# Fitting an antibody Fv to a single-stranded DNA-binding protein

How does an antibody grip a surface where charged and oily side chains lie side by side? On this ssDNA-binding protein, the site combines a helical stretch, a strand and several loops. Covering its hydrophobic groups is useful, but any charge buried along with them needs a polar partner. All structures and outcomes here are computed, and none has been tested by experiment.

Target sequence: MTNNNEPIENTEQTENARMDNRRFICTVDNRTFEGKRAIVNARNSAKSLNSYGEGKRLDVVGAYTAPAVRPQTGQPCTNVYLFTADGDTYFSQSEGINRSILDIVDMFPDMNAENGGIPVVVNSTALGGGKSIKSLQIL

Starting Fv: VH: QVQLVESGGNVVQPGRSLRLSCTASGFTFSDSTMHWVRQAPDKGLEWVAIIAPNLGYTFYADSVKGRFTISRDNSKDTLYLQMNSLRAEDTAVYYCAKKSDDDDGSNYMDVWGQGTTVTVSS VL: DIQMTQSPSTLSASVGDRVTITCRASQSVSSYLAWYQQKPGKAPKLLIYKASSLQSGVPSRFSGSGSGTEFTLTISGLQPDDFATYYCQQQLLGRTFGQGTKVEIK

Co-folded model of the target and the binder:
Amino acid sequence: MTNNNEPIENTEQTENARMDNRRFICTVDNRTFEGKRAIVNARNSAKSLNSYGEGKRLDVVGAYTAPAVRPQTGQPCTNVYLFTADGDTYFSQSEGINRSILDIVDMFPDMNAENGGIPVVVNSTALGGGKSIKSLQIL
Amino acid sequence: QVQLVESGGNVVQPGRSLRLSCTASGFTFSDSTMHWVRQAPDKGLEWVAIIAPNLGYTFYADSVKGRFTISRDNSKDTLYLQMNSLRAEDTAVYYCAKKSDDDDGSNYMDVWGQGTTVTVSS
Amino acid sequence: DIQMTQSPSTLSASVGDRVTITCRASQSVSSYLAWYQQKPGKAPKLLIYKASSLQSGVPSRFSGSGSGTEFTLTISGLQPDDFATYYCQQQLLGRTFGQGTKVEIK
Repeated sequence: MTNNNEPIENTEQTENARMDNRRFICTVDNRTFEGKRAIVNARNSAKSLNSYGEGKRLDVVGAYTAPAVRPQTGQPCTNVYLFTADGDTYFSQSEGINRSILDIVDMFPDMNAENGGIPVVVNSTALGGGKSIKSLQIL
Repeated sequence: QVQLVESGGNVVQPGRSLRLSCTASGFTFSDSTMHWVRQAPDKGLEWVAIIAPNLGYTFYADSVKGRFTISRDNSKDTLYLQMNSLRAEDTAVYYCAKKSDDDDGSNYMDVWGQGTTVTVSS
Repeated sequence: DIQMTQSPSTLSASVGDRVTITCRASQSVSSYLAWYQQKPGKAPKLLIYKASSLQSGVPSRFSGSGSGTEFTLTISGLQPDDFATYYCQQQLLGRTFGQGTKVEIK
């Protein structure tokens, strides 16, 4: 999640426009029972990616994103669900994770369970001034 | 009114360097995966490089790897190609292209610039 | 890199003809294959994505088929606007193009 500490209207207006035109992805076939079930199970029982720990490998075989709101602020955000090779699903509301997975699906359109997916780790990237964002780093 | 405009093409001697620019308008450049593609005179298309918008992941064609660097400045809506150690076979029209924004992870180039010409000759 | 081979290199045809262009990949690219049209002095234009999906604004006389290593672009009822060069491109490793097929007036 990118955390800007300067309260400027142009930055806020730009971010709201990006949120209105957000790209969402779904790498499972949501026309099939299996794809619909994966999405329902992700929404109901995904584990928090925040608790997974930095530096630990995840093998991402798919992703699903959906609009959401942050519970503490009411601001729009994106729920990111990562399907992994171990059969678990992890979720995050981090914008850095969202932008990471958008990049990954563009670079590896054939990411899937049959080929073992894309190995990643959760990483924090310094922005200066004590701020950081989380991202997925490809191993 | 999506538009890409390349610039910086020139005539240069082998071994020299050149930097191309591609200015984007009419779409959110900072969210878009971008490509360079080239076409030698009377030849087919050759993909050159790709750059992702957020973390800067890049890949290159084998023919340019180690010599060319794709980069972007999202604050200026501008894509770059730094071309070092230029060779006669790099002579081409260079296009920038934008990946489609639509749905399901499609990664196809739906908007192209009109190109800028690079000629490498002694 | 995955090599993409188009055939034929040049095709002579008349308005109204049905033309077929093939593209072969040196290894499977699943359905990650696009077709582009290019006219002299112009940038390429996307016609077909993901092997068979028609890009918005492209006439329905264009169609694509295939998966894996063999792909076909078909123009049913060739029009004057269709005399151009056509390229396939795989979207996996190397994102390579075929060498092109020029469709000329017979």

Binder residues are marked HC (heavy chain) or LC (light chain), and unmarked residues belong to the target. Numbering runs sequentially along each chain rather than following an antibody scheme. Each variant is built on, and compared with, the best design so far, called the template.

## CDR-H2 and the target helix

Is a variant with HC N54G and LC Y32D predicted to bind less or more avidly than the starting template? Less avidly. In the template, HC Asn54 in CDR-H2 hydrogen-bonds to Arg99 and Asp103, while LC Tyr32 in CDR-L1 rests against Pro109 and Asp110. Glycine removes the first side chain, and aspartate may bring a like charge near Asp110. Either could be responsible, and the variant has no reliable modelled pose to inspect.

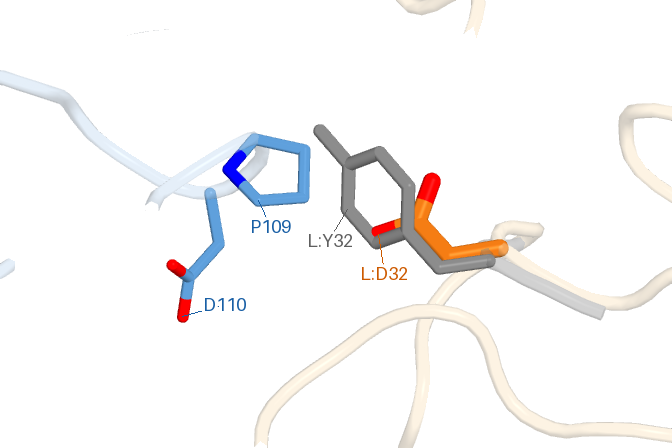
LC Y32D is laid onto the template's pose near Pro109 and Asp110, with the old side chain gray, the new one orange and target residues blue. Throughout, dashed lines are the polar contacts of just the one model drawn; the text counts only contacts that most of the models share.

Does HC L55H improve or worsen predicted binding? It worsens it. HC Leu55 lies against Ser100, and its backbone hydrogen-bonds to Asp103. With histidine, no dependable pose emerges. A polar ring may be a poor replacement for hydrocarbon at a spot shielded from water.

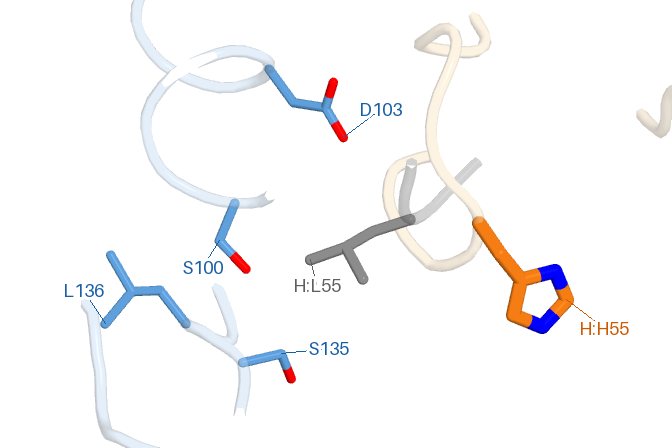
HC L55H is shown with Ser100, Asp103, Ser135 and Leu136.

Can a variant with HC L55F and HC D102I out-bind the template? Yes, in the prediction it can. HC Phe55 keeps the backbone bond to Asp103 and extends its contact beyond Ser100 to Pro7, Gly96, Arg99 and Ser135. Nearby, HC Asn54 gives up a side-chain bond to Arg99 but gains bonds to Arg18 and the Ile8 backbone, and the HC Ser30 backbone also reaches Arg18.

Position HC 102, in CDR-H3, has no lasting target contact before or after. The broad nonpolar ring is thus the likelier cause, although the pair is not separated. Both mutations enter the template.

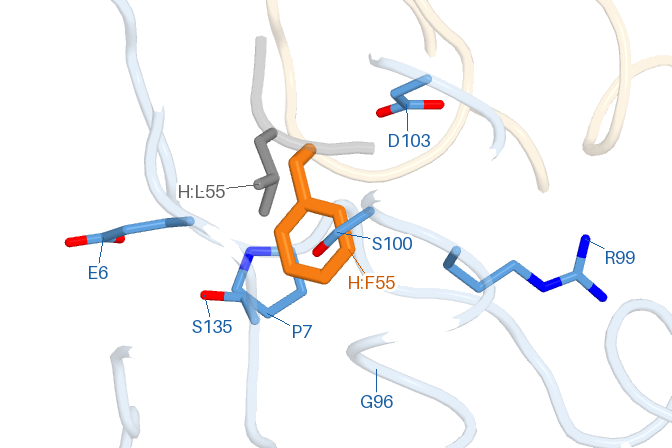
HC L55F is shown among Pro7, Gly96, Arg99, Ser100, Asp103 and Ser135.

Would predicted binding suffer with HC F55L and HC G56A? Yes, severely, and the pose becomes uncertain. Leucine gives up the ring's reach, while alanine adds a methyl group where HC Gly56 only brushes Asn4, Glu6 and Ile8. Leucine held a pose in the starting design, so crowding or loop strain from alanine may contribute.

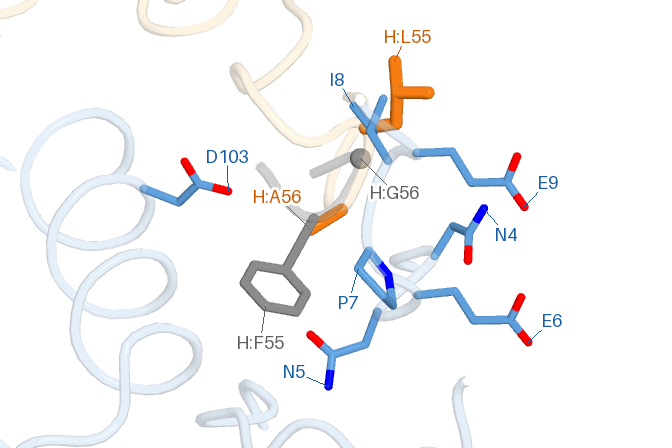
HC F55L and HC G56A are laid onto the template's pose near Asn4, Glu6, Pro7, Ile8 and Asp103.

Is the HC S30Q plus HC N54L variant expected to bind less or more avidly? Far less avidly, with no trustworthy pose. HC Ser30 in CDR-H1 hydrogen-bonds to Arg18, and the HC Asn54 side chain bonds to Arg18, Asp103 and the Arg99 backbone. Leucine cannot make those side-chain bonds, and its branched shape may fit poorly. The longer glutamine could share the blame.

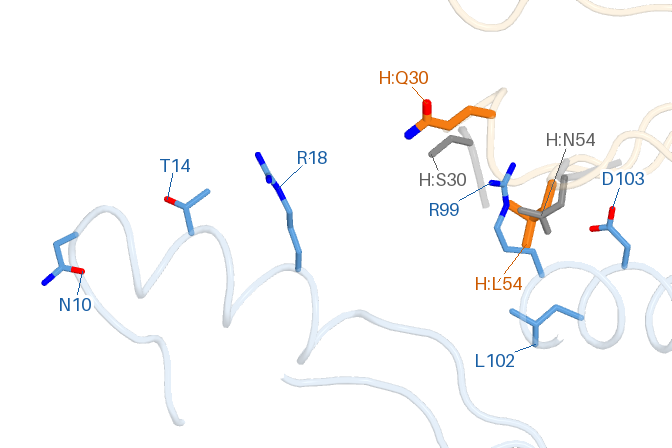
HC N54L and HC S30Q are shown with Thr14, Arg18, Arg99, Leu102 and Asp103.

Do HC F55T and LC R95Q improve or worsen computed binding? They worsen it greatly, leaving the placement unresolved. Threonine is probably too small to cover the surface from Pro7 to Ser135 that HC Phe55 occupies. Glutamine also shortens and neutralizes LC Arg95 in CDR-L3, which bonds to the Met107 backbone, so the loss cannot be assigned to one mutation.

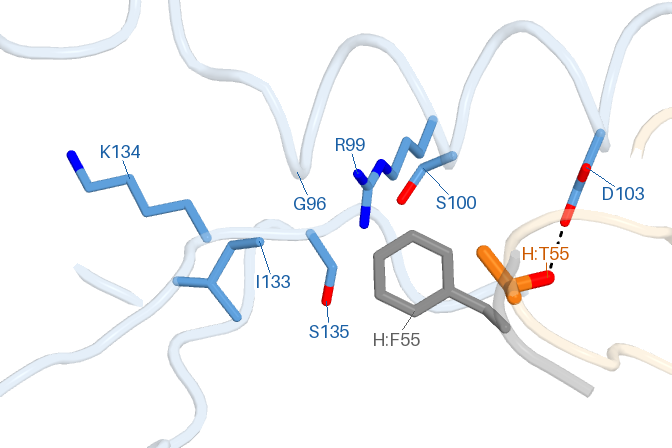
HC F55T is shown beside Gly96, Arg99, Ser100, Asp103 and Ser135.

Can HC F55R out-bind the template? No, it is predicted to fall far short, and no convincing pose is found. This single mutation shows how much position HC 55 matters. Arginine replaces the phenyl ring with a flexible, charged chain, which may be costly to bury and may be repelled by the target's Arg99.

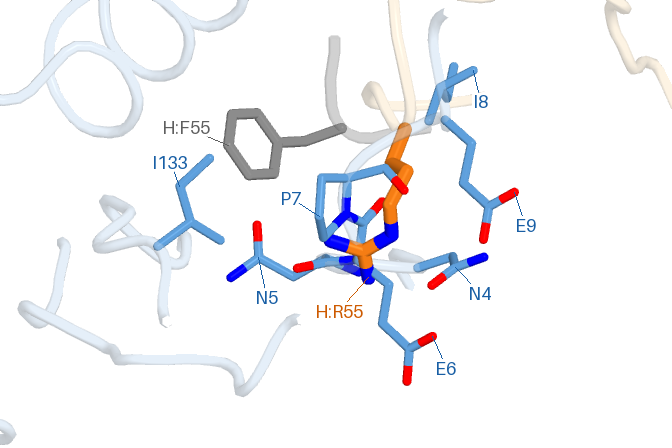
HC F55R is laid onto the template's pose near Asn5, Glu6, Pro7, Ile8 and Ile133.

## The region around Arg18 and Arg99

Would predicted binding suffer with HC S30L and HC F59Y? No, it holds about steady, and the template is unchanged. HC Leu30 trades serine's side-chain bond to Arg18 for packing against Thr14 and Arg18, while keeping the backbone bond. In CDR-H2, HC Tyr59 touches Met1 as phenylalanine does. LC Leu93 also reaches Met1, and HC Asn54 loses its bond to the Arg99 backbone. These small exchanges may cancel.

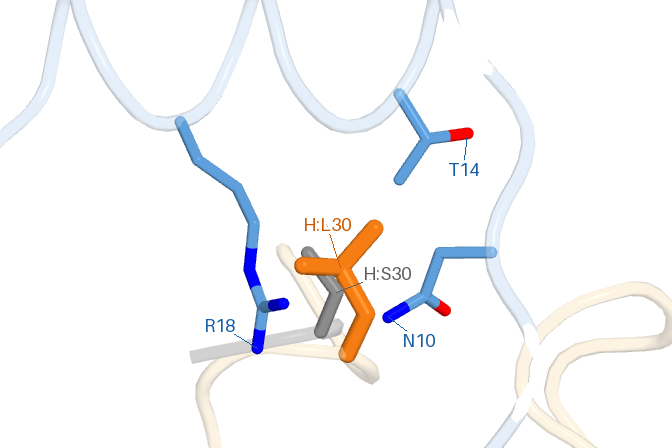
HC S30L is shown with Asn10, Thr14 and Arg18.

Is HC N54Y predicted to bind less or more avidly? Far more avidly, and it becomes the template. HC Tyr54 keeps the backbone bonds to Ile8 and Asp103, lies against Arg99 and Asp103, and adds contact with Leu102. Asparagine's side-chain hydrogen bonds disappear, as do the HC Ser30 backbone bond to Arg18, a salt bridge from HC Asp31 to Arg99, and HC Phe55's contact with Gly96.

A broad ring against the helix seems to outweigh all these losses. Since the variant containing HC Leu54 fares badly, aromatic shape may matter more than hydrophobicity alone.

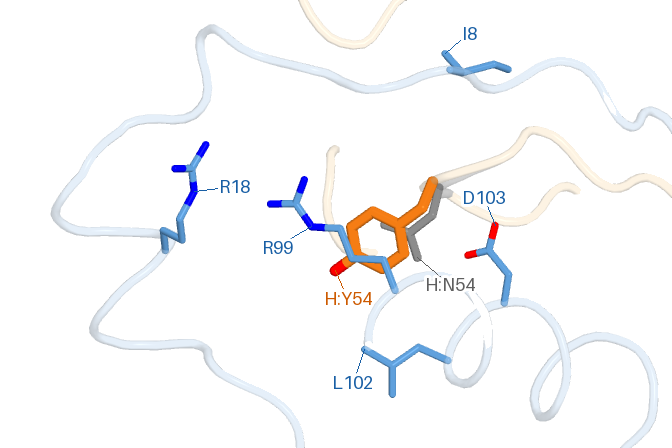
HC N54Y is shown with Ile8, Arg18, Arg99, Leu102 and Asp103.

## The CDR3 loops near Asp106 and Met107

Does HC K99R improve or worsen modelled binding? Neither; it looks neutral, so lysine stays. Both versions of this CDR-H3 residue form a salt bridge with Asp106 and sit near the like charge of Arg23. Arginine shifts the packing from Asp106 to Arg23, but the similar charge arrangement probably explains the tie.

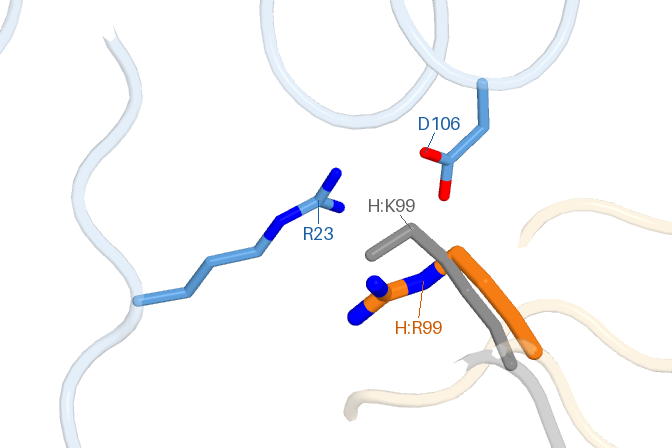
HC K99R is shown with Arg23 and Asp106.

Can LC L93F out-bind the template? No, the prediction is a tie, and leucine is retained. LC Leu93 in CDR-L3 has no persistent target contact, and phenylalanine only grazes Asp110. HC Phe59 gains contact with Met107 and Phe108, without clear benefit. The new ring apparently has too little surface to cover.

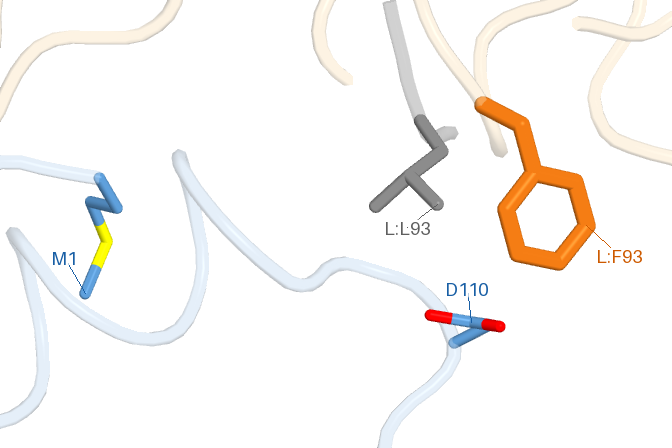
LC L93F is shown with Met1 and Asp110.

Would predicted binding suffer with HC S106N and LC R95W? No, it improves, and both mutations join the template. LC Arg95 hydrogen-bonds to the backbone of Asp106 and Met107, whereas LC Trp95 packs against Met107. HC Phe59 again picks up Met107 and Phe108. Position HC 106 in CDR-H3 makes no steady contact with either side chain. An indole beside methionine is a plausible source of the gain, though tryptophan is not tested alone.

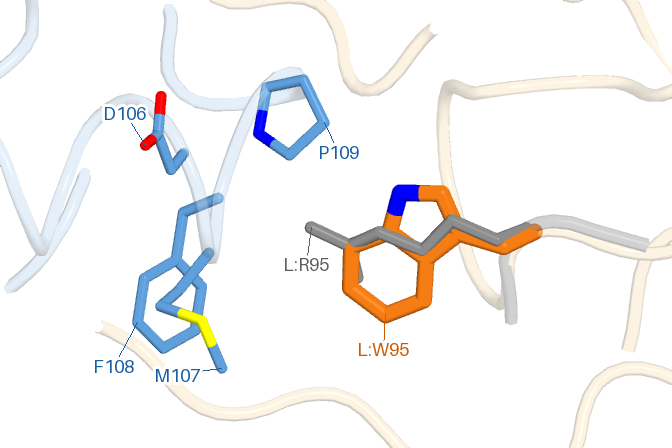
LC R95W is shown beside Asp106, Met107, Phe108 and Pro109.

## Loops along the helix, from Arg99 to Pro109

Is the HC Y54D plus HC G56N variant expected to bind less or more avidly? Much less avidly, and its pose is unreliable. Aspartate removes the ring covering Arg99, Leu102 and Asp103, and probably brings negative charge close to Asp103. Asparagine may also crowd the turn where HC Gly56 skims Ile8 and Asp103.

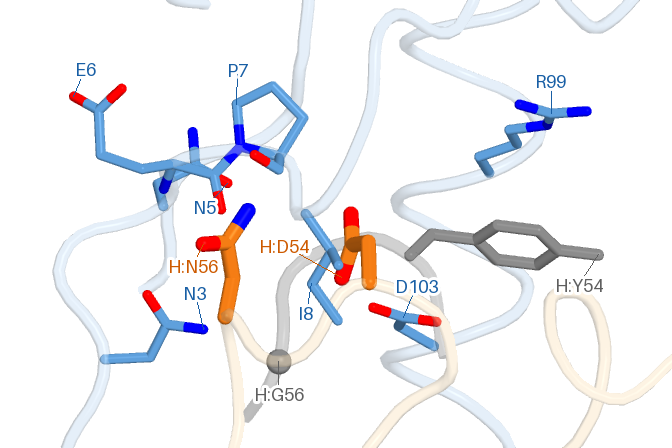
HC Y54D and HC G56N are laid onto the template's pose near Pro7, Ile8, Arg99 and Asp103.

Do HC Y54D and HC F55L improve or worsen predicted binding? They worsen it sharply, again without a settled pose. Both rings are removed: HC Tyr54 from the helix, and HC Phe55 from its place among Asn5, Pro7, Arg99, Ser100 and Ser135. Aspartate is common to this variant and the previous one, which casts suspicion on it without isolating its effect.

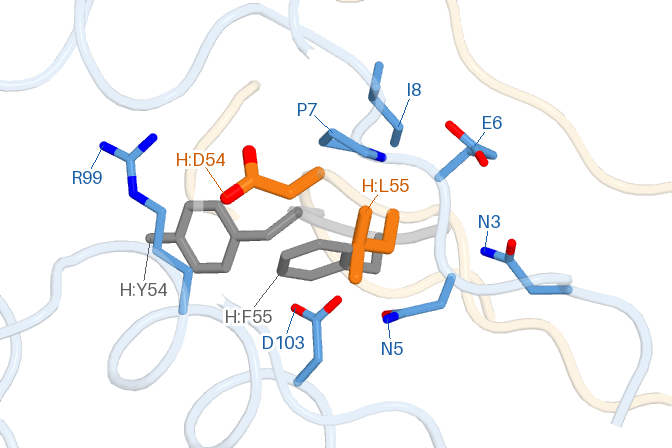
HC F55L and HC Y54D are laid onto the template's pose near Asn5, Pro7, Ile8, Arg99 and Asp103.

Can HC N107L with LC Y32I out-bind the template? No, they are computed to be about level, and neither mutation is kept. In CDR-H3, HC Leu107 exchanges asparagine's bond to the Asp106 backbone for packing on Asp106 and Pro109. LC Ile32 loses tyrosine's faint touch on Pro109. Elsewhere, HC Phe55 reaches Glu6 and LC Leu93 reaches Asp110, while LC Trp95 loses Met107. The gains and losses seem to balance.

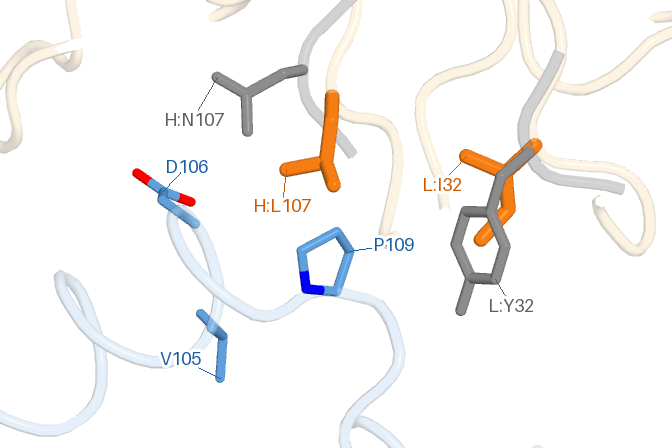
HC N107L and LC Y32I are shown with Val105, Asp106 and Pro109.

Would predicted binding suffer with HC T33S and HC P53N? Yes, heavily, with no dependable pose. HC Thr33 in CDR-H1 both hydrogen-bonds to Asp106 and packs against it, and serine keeps the hydroxyl but lacks the methyl. HC Pro53 only brushes Ile8 and Asp103, so its contacts explain little. It may instead hold CDR-H2 in shape for the neighbouring rings.

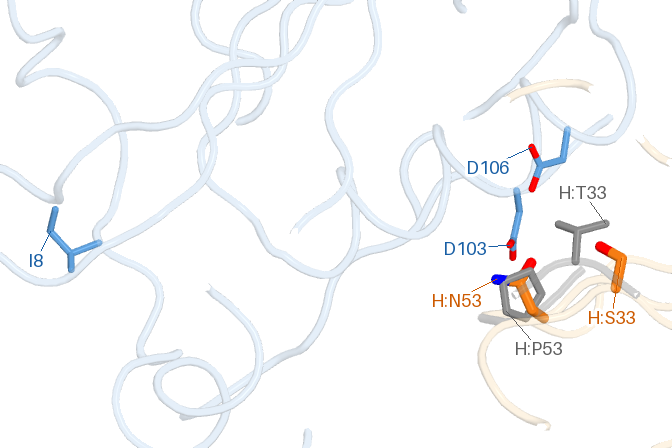
HC P53N and HC T33S are shown with Ile8, Asp103 and Asp106.

## The assembled interface

The best design carries HC N54Y, HC L55F, HC D102I, HC S106N and LC R95W. It is predicted to bind far better than the starting Fv, with a confidently modelled interface.

Its sequence: VH: QVQLVESGGNVVQPGRSLRLSCTASGFTFSDSTMHWVRQAPDKGLEWVAIIAPYFGYTFYADSVKGRFTISRDNSKDTLYLQMNSLRAEDTAVYYCAKKSDIDDGNNYMDVWGQGTTVTVSS VL: DIQMTQSPSTLSASVGDRVTITCRASQSVSSYLAWYQQKPGKAPKLLIYKASSLQSGVPSRFSGSGSGTEFTLTISGLQPDDFATYYCQQQLLGWTFGQGTKVEIK

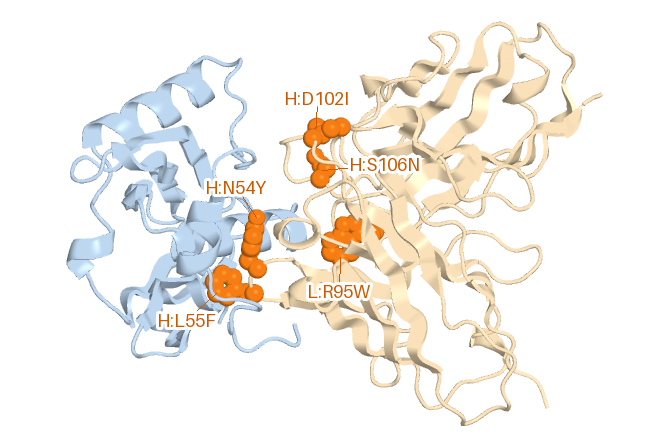
The whole final complex is shown with the target pale blue, the binder pale orange and side chains that differ from the start as orange spheres.

## What the target wants from a binder

The predictions favor adjacent aromatic rings in CDR-H2. Tyrosine at HC 54 covers Arg99, Leu102 and Asp103, while phenylalanine at HC 55 spans Pro7, Ser100 and Ser135. The backbone at both positions hydrogen-bonds to Asp103.

Around Met107, the favored design supplies nonpolar surface from HC Ile50, HC Tyr57, HC Phe59 and LC Trp95. Asp106 has polar partners in HC Thr33 and a positive side chain at HC 99, where lysine and arginine serve about equally. Positions HC 30, HC 107, LC 32 and LC 93 tolerate some hydrophobic substitutions without predicted gain.

The predictions disfavor histidine or arginine at HC 55. On evidence from paired mutations only, they also argue against smaller residues there, against glycine, leucine or aspartate at HC 54, and against disturbing HC Thr33, HC Pro53 or HC Gly56.